# Shaping a minibinder for the endoribonuclease YbeY

The target is the endoribonuclease YbeY from Candidatus Tectomicrobia, or possibly one domain of it.

Target sequence: MTMAIAVQNRQRMVRINTPHVKRQLLRVMTYLGCQDQELSVVFADDRLLHDLNRTYRDKDRPTNVLAFPQEPIDTAGPTAGLLGDVVVSLLTAEREAQTLEQPLETRVVYLLIHGLLHLLGYDHEQSDAARQRMEALEQELLAYLTA

Starting binder, 85 residues: MEEIALDTEEEHKAIVREEFAEDVDERGLSESRKSAALFMSFISLKRYVRKVKKEKGSETVTEEELEEILELVRKQMERRLRKNQ

Backbone model:
Amino acid sequence: MTMAIAVQNRQRMVRINTPHVKRQLLRVMTYLGCQDQELSVVFADDRLLHDLNRTYRDKDRPTNVLAFPQEPIDTAGPTAGLLGDVVVSLLTAEREAQTLEQPLETRVVYLLIHGLLHLLGYDHEQSDAARQRMEALEQELLAYLTA
Amino acid sequence: MEEIALDTEEEHKAIVREEFAEDVDERGLSESRKSAALFMSFISLKRYVRKVKKEKGSETVTEEELEEILELVRKQMERRLRKNQ
């Protein structure tokens, strides 16, 4: 059995049902047709996300999720089929979940979907049309998970 | 002979520091940015080592496999840092 989603937990402040999150994200990847590819997920704290955002995006501000594409996507060797990494601050996700009055796992799955779509080439910063298209797909995927 | 276990986080961190710290230091990054770059290299090393072990059905990698893994990590690190210049 090949694991499509590898998780590395780099924080100890927030507890999360990782098996549930992985199952939901695998359903999303199957829906999108990328279940044969690998996704790396990192659960982190706010400081790590801030440092990554500053280092790789040149933005000195907090963020909740970052995506790092594997470029190029290889067909052989240890990186074969790897889409890239999605890094989520569980501390920020928990605060957002509380504000939105939703479960933590629901918020984290949304953030991972957002990062996954970036790895797949969606870009919400190019235009309003691109943003709306990405948001509509995010909502479609969330609705699929709750059906 | 020439099989490497690479079982602990400390072993992976030591390799990352040995292989990449001077290159990262020479780029003029702040300490927090250096740490972020080394962190992403560490995450990649762990994943690639695990995948190689799984594919060969072994708890070890060879020195040659490790060198190949390190070259992949180096190329990715360089691409990510160059993209922000």

The target's site includes a helical stretch (L48, D51, L52, R54, T55, Y56), strand residues (Q8, E38, V42, F68, D85), the loop residue R10 and a long loop from Q70 to L82. The binder meets it mostly with its second and third helices.

All structures and binding changes here come from computer prediction, not from the lab. Each step makes substitutions in the template, the best design so far, and is compared with it.

## 1. What happens with E9→L + R80→V?

Predicted binding is far weaker. In the template, binder E9 forms a salt bridge with target R10, while binder R80 rests against target Y56 and pairs with D85. Leucine and valine cannot pair with charges, which may explain the drop, but the variant cannot be placed reliably on the target, so its contacts are unknown.

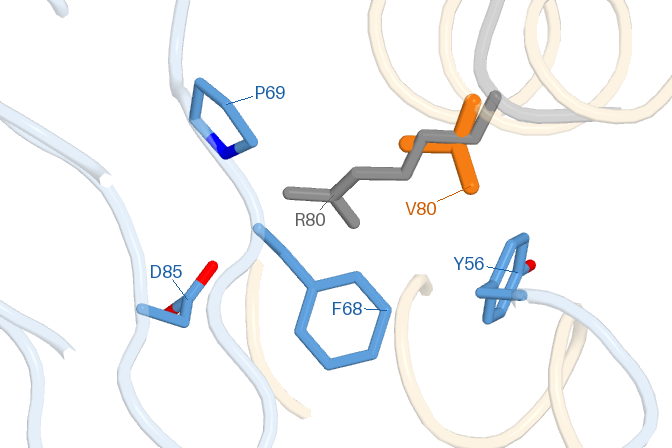
R80→V near target Y56, F68 and D85, with the old side chain gray, the new one orange and target residues blue. Only one of the repeated predictions is pictured each time, with dashes for its possible hydrogen bonds; the text counts only contacts that most of the models share.

## 2. How does M40→L + R80→I fare?

It scores far below the template. Binder M40, in helix 2, reaches target L52, Y56, F68 and D85, whereas the shorter, branched leucine reaches only L52 and F68. Binder I80 stays against target Y56 but gives up the D85 salt bridge. Both substitutions withdraw from the same patch, so either could be responsible.

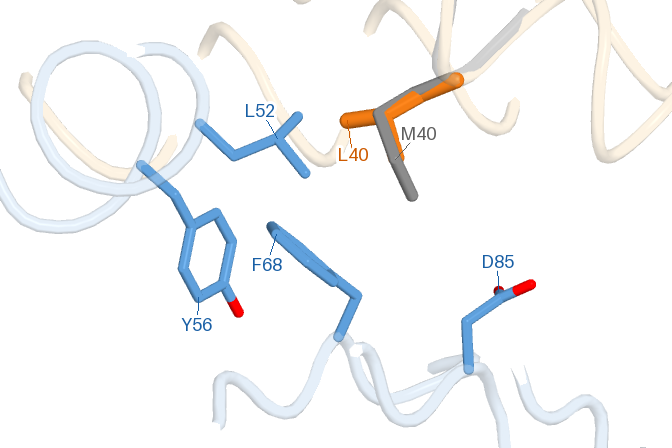
M40→L among target L52, Y56, F68 and D85.

## 3. What comes of I43→E + K46→E?

The pair is predicted to be damaging. Binder I43 lies against target Q8, R10 and V42, with a backbone hydrogen bond to Q8; glutamate trades all this for a salt bridge to R10. Binder E46 removes a positive charge near R10 but only grazes the target. Better charge matching apparently fails to repay the lost nonpolar contact.

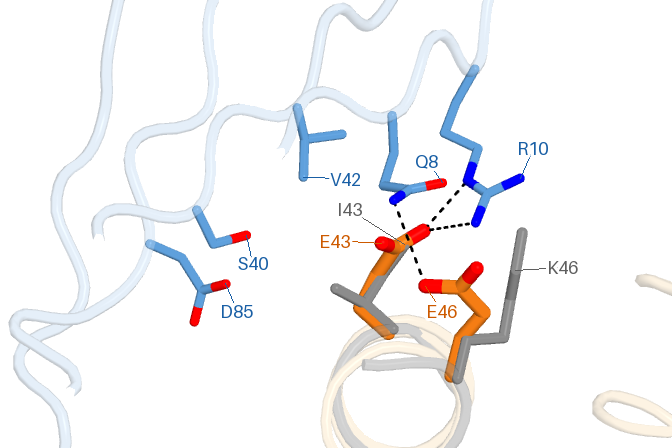
I43→E + K46→E beside target Q8, R10 and V42.

## 4. What is the effect of R33→Y + L81→V?

The variant is inferior by the score. Binder R33 touches target R54 and T55, hydrogen-bonds to the R54 backbone and pairs with D58. Tyrosine lies against T55 and Y56 without those polar links. In helix 3, the smaller V81 loses leucine's contact with target Y56. Either loss could matter, and the template stays.

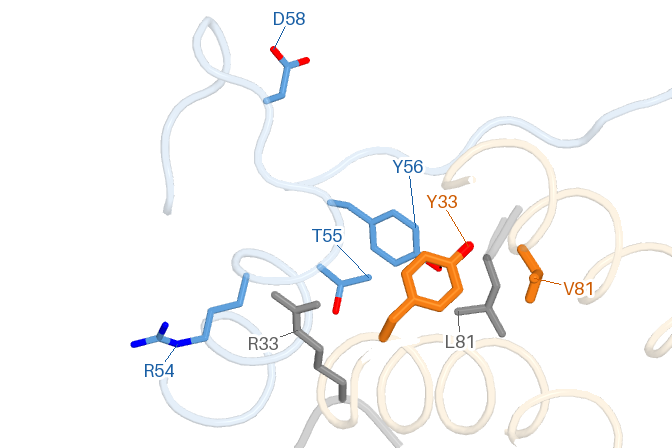
R33→Y + L81→V with target R54, T55, Y56 and D58.

## 5. Where does E9→Y + N84→D lead?

It leads to weaker predicted binding. Binder Y9 touches and hydrogen-bonds to target R10, but the salt bridge is gone. Binder D84 stays against target Y56 while losing asparagine's hydrogen bond to its backbone. That fits the chemistry, since aspartate lacks the amide that can donate to a backbone carbonyl.

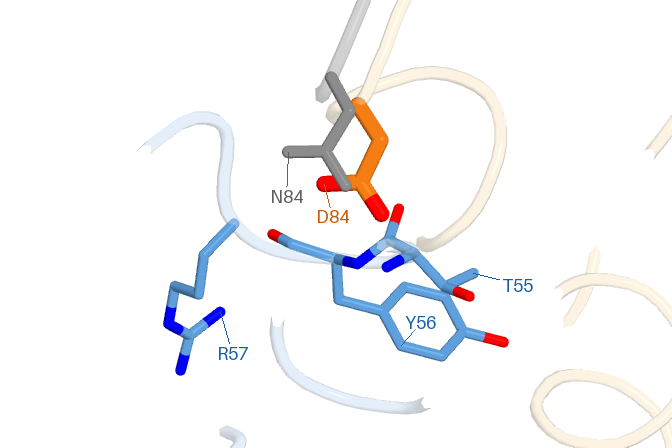
N84→D next to target T55, Y56 and R57.

## 6. What do E9→D + K51→R do?

Together they score above the template. Binder D9 keeps the salt bridge to target R10. Binder R51 preserves lysine's salt bridge to target E38, its hydrogen bonds to the P78 and A80 backbone and its contact with P78, and also reaches L82. Nearby, binder R50 now pairs with E38.

Arginine's broad, charged tip plausibly suits this meeting of an acid and a loop backbone, though the credit cannot be divided. Both substitutions enter the template.

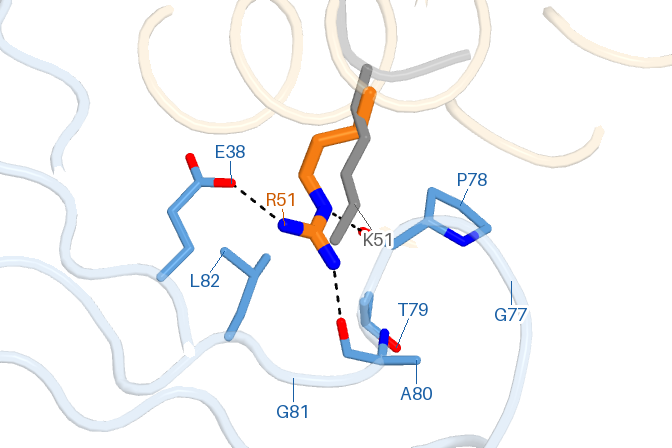
K51→R between target E38 and the loop from G77 to L82.

## 7. How about R33→Q + E55→M?

Predicted binding is stronger. Binder Q33 keeps the contacts with target R54 and T55, giving up the D58 salt bridge but no longer holding a positive charge beside R54. Binder E55 had no lasting contact, whereas methionine settles against target G77. Reduced repulsion, added loop contact or both may help. Both substitutions are carried forward.

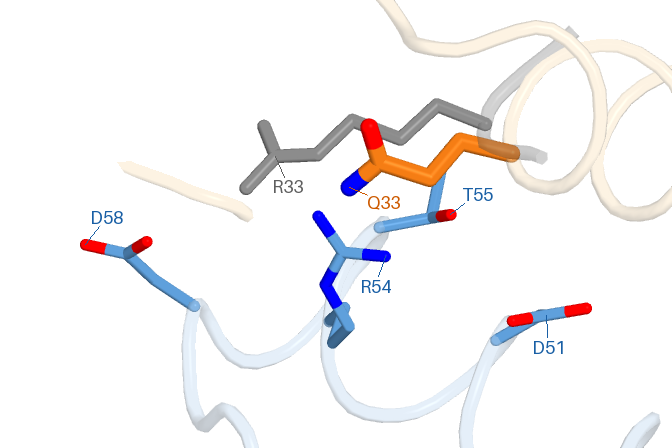
R33→Q near target D51, R54, T55 and D58.

## 8. What follows from F39→S + K54→I?

The score is about level, so the template stays. Binder F39 covers target R10, V42 and L48, while serine merely brushes R10 and L48. Binder I54 exchanges a hydrogen bond to the target's M1 backbone for contact with M3. Binder I43 also regains contact with target V42, so compensation may hide the cost of losing the ring.

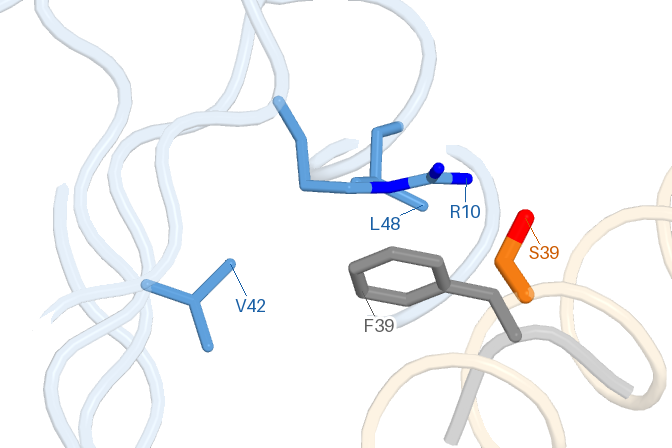
F39→S facing target R10, V42 and L48.

## 9. What results from E10→D + S32→E?

The pair is predicted to be tolerated, with no gain to carry forward. Binder position 10 makes no lasting target contact with either acid. At binder position 32, a hydrogen bond to target D51 gives way to a salt bridge with the target's R47, seemingly an even exchange.

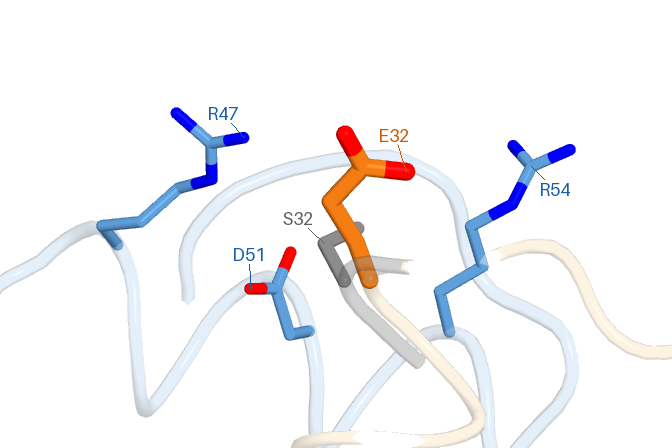
S32→E near target R47, D51 and R54.

## 10. How does A36→L + N84→D compare?

It scores below the template. Binder A36 sits against target D51 and L52, and the larger leucine touches L48 and L52 instead. The binder's D9 salt bridge and Q33 contact with target R54 disappear, perhaps because the added bulk shifts the fit. Binder D84 also loses touch with target Y56. As in step 5, N84→D is not tested alone.

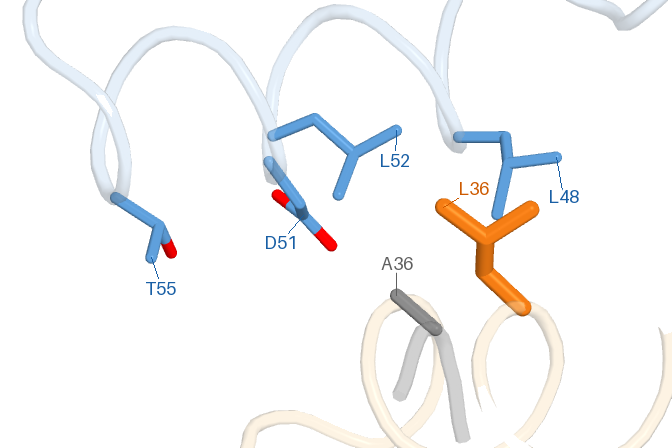
A36→L against target L48, D51, L52 and T55.

## 11. What happens with D9→L + F39→M?

Predicted binding is weaker. Binder L9 hardly reaches target R10, ending the salt bridge. Binder M39 retains R10 and L48 but misses V42, and neighboring M40 loses target Y56. Since serine at 39 is tolerated in step 8, the missing acid is a reasonable suspect, although that step also loses the salt bridge.

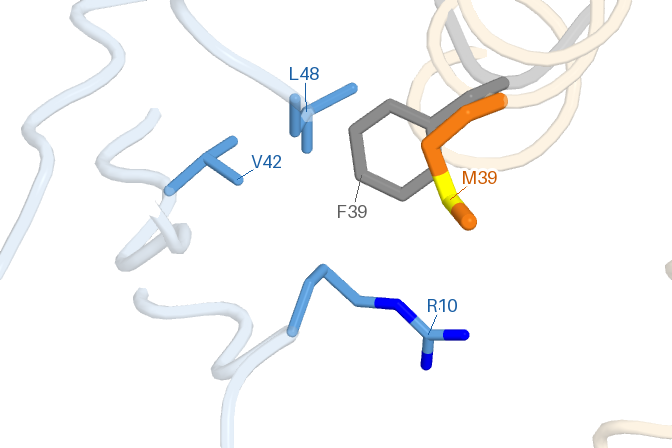
F39→M beside target R10, V42 and L48.

## 12. What is the outcome of Y48→N + R50→N?

The design is inferior by the score. Binder Y48 hydrogen-bonds to target Q70 and lies against Q70, T79 and L82; asparagine only skims the last two. Binder N50 loses the salt bridge to target E38. The binder's R51 and M55 also lose contact with target P78 and G77, respectively, suggesting a looser hold on the loop.

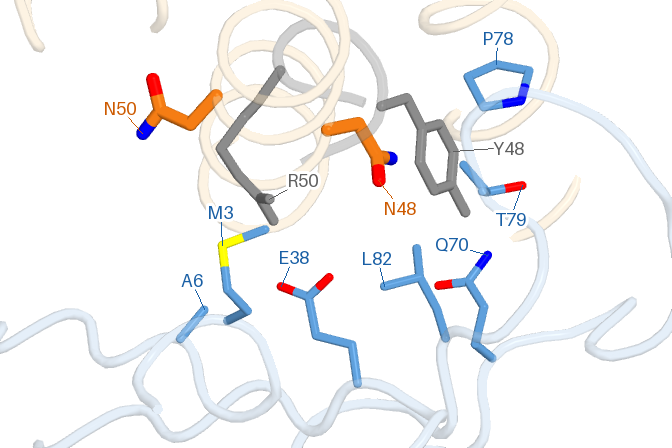
Y48→N + R50→N with target E38, Q70, T79 and L82.

## 13. What do K13→Y + R82→K bring?

They leave predicted binding essentially unchanged, and neither is kept. Binder Y13 removes a positive charge near target R10 but makes only glancing contact. Binder position 82 has no lasting contact before or after. Any repulsion from K13 appears to cost little.

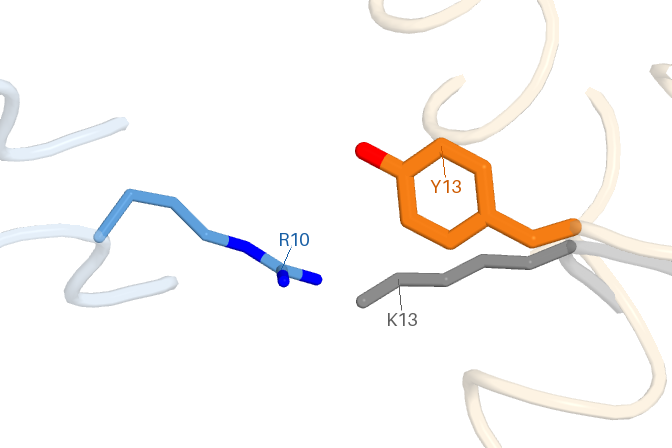
K13→Y near target R10.

## 14. How does K75→I + K83→H perform?

It scores about the same as the template, which stays. Binder I75 touches target I73, as lysine did. Binder H83 brushes target Y56 and R57, little more than lysine's faint contact with Y56. These helix 3 positions seem peripheral.

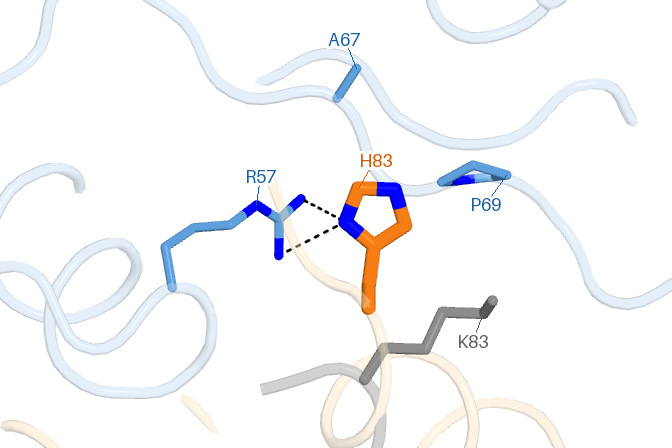
K83→H near target R57, A67 and P69.

## 15. What comes of Q33→I + M40→L?

The pair is predicted to be severely damaging. Binder Q33 lies against target R54 and T55, and binder M40 spans L52, Y56, F68 and D85. The variant has no dependable modelled position, so no new contacts can be read. M40→L also features in the large drop of step 2, which suggests that methionine's flexible reach matters without isolating it.

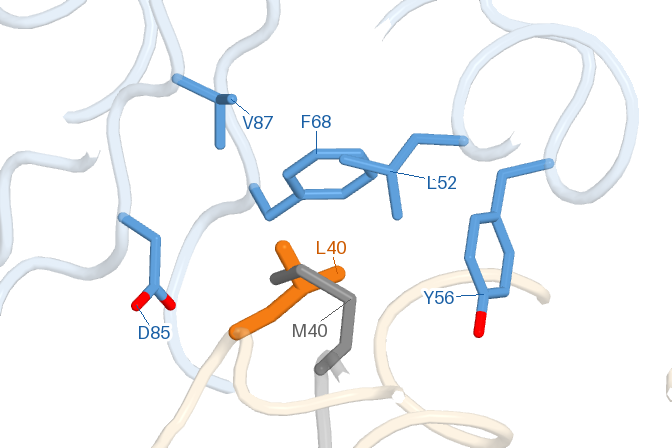
M40→L with target L52, Y56, F68, D85 and V87.

## 16. What is the effect of A37→S + R80→I?

Predicted binding holds about steady, and the template stays. Binder S37 turns a faint contact with target Y56 into a hydrogen bond. Binder I80 touches target Y56 and F68 just as arginine does, and in this template R80 has no D85 salt bridge to lose. This points toward M40→L as the problem in step 2, though the background differs and S37 may compensate.

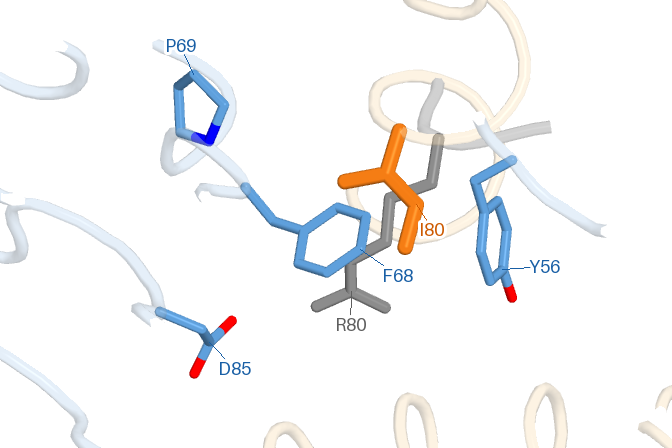
R80→I beside target Y56, F68, P69 and D85.

## 17. Where does R51→Y + Q76→G lead?

The variant scores far below the template. Binder Y51 lies along the target loop and hydrogen-bonds to the G81 backbone, but loses the E38 salt bridge and the backbone bonds to P78 and A80. Glycine erases binder Q76's hydrogen bonds to target Q70 and the P69 and E71 backbone, and may destabilize helix 3. Polar anchoring is thus stripped from both ends of the loop.

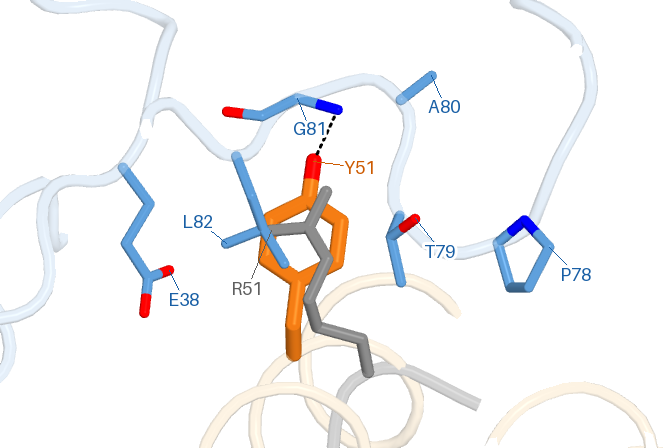
R51→Y with target E38 and the loop from P78 to L82.

## Which design comes out best?

The design from step 7 does, carrying E9→D + R33→Q + K51→R + E55→M. It scores far above the start, and its interface is predicted with confidence.

Final sequence: MEEIALDTDEEHKAIVREEFAEDVDERGLSESQKSAALFMSFISLKRYVRRVKKMKGSETVTEEELEEILELVRKQMERRLRKNQ

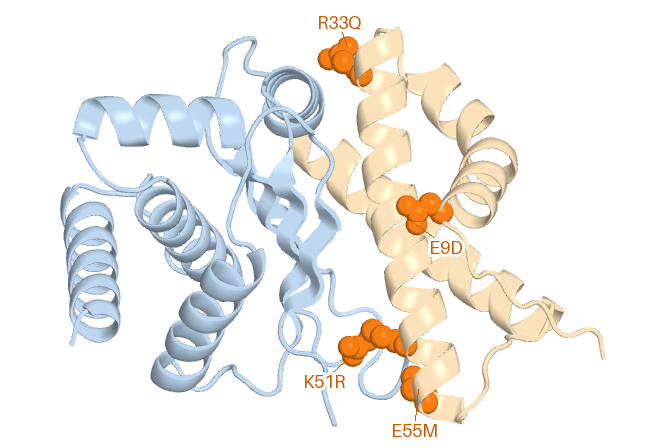
The final complex, with the target pale blue, the binder pale orange and side chains that differ from the start as orange spheres.

## What does this target want from a binder?

Because the substitutions come in pairs, preferences at single positions are inferences.

Along the target's long loop, the predictions favor long side chains that combine close contact with hydrogen bonding: binder Y48 and Q76 at target Q70, and binder R51 bridging target E38 and the loop backbone. Binder R50 adds a positive charge at E38, and M55 covers target G77.

Around target L52, Y56 and F68, they favor methionine at binder position 40, small alanine at 36, and L81 and N84 against Y56. Position 80 can take arginine or, alongside S37, isoleucine. Neutral glutamine at 33 suits target R54, and an acid at 9 suits target R10, with isoleucine at 43 nearby.

The predictions disfavor pairs that put leucine at 40 or aspartate at 84, remove the acid at 9, make 43 acidic, add bulk at 36 or strip the loop's polar partners. Binder positions 10, 13, 32, 75, 82 and 83 appear more forgiving.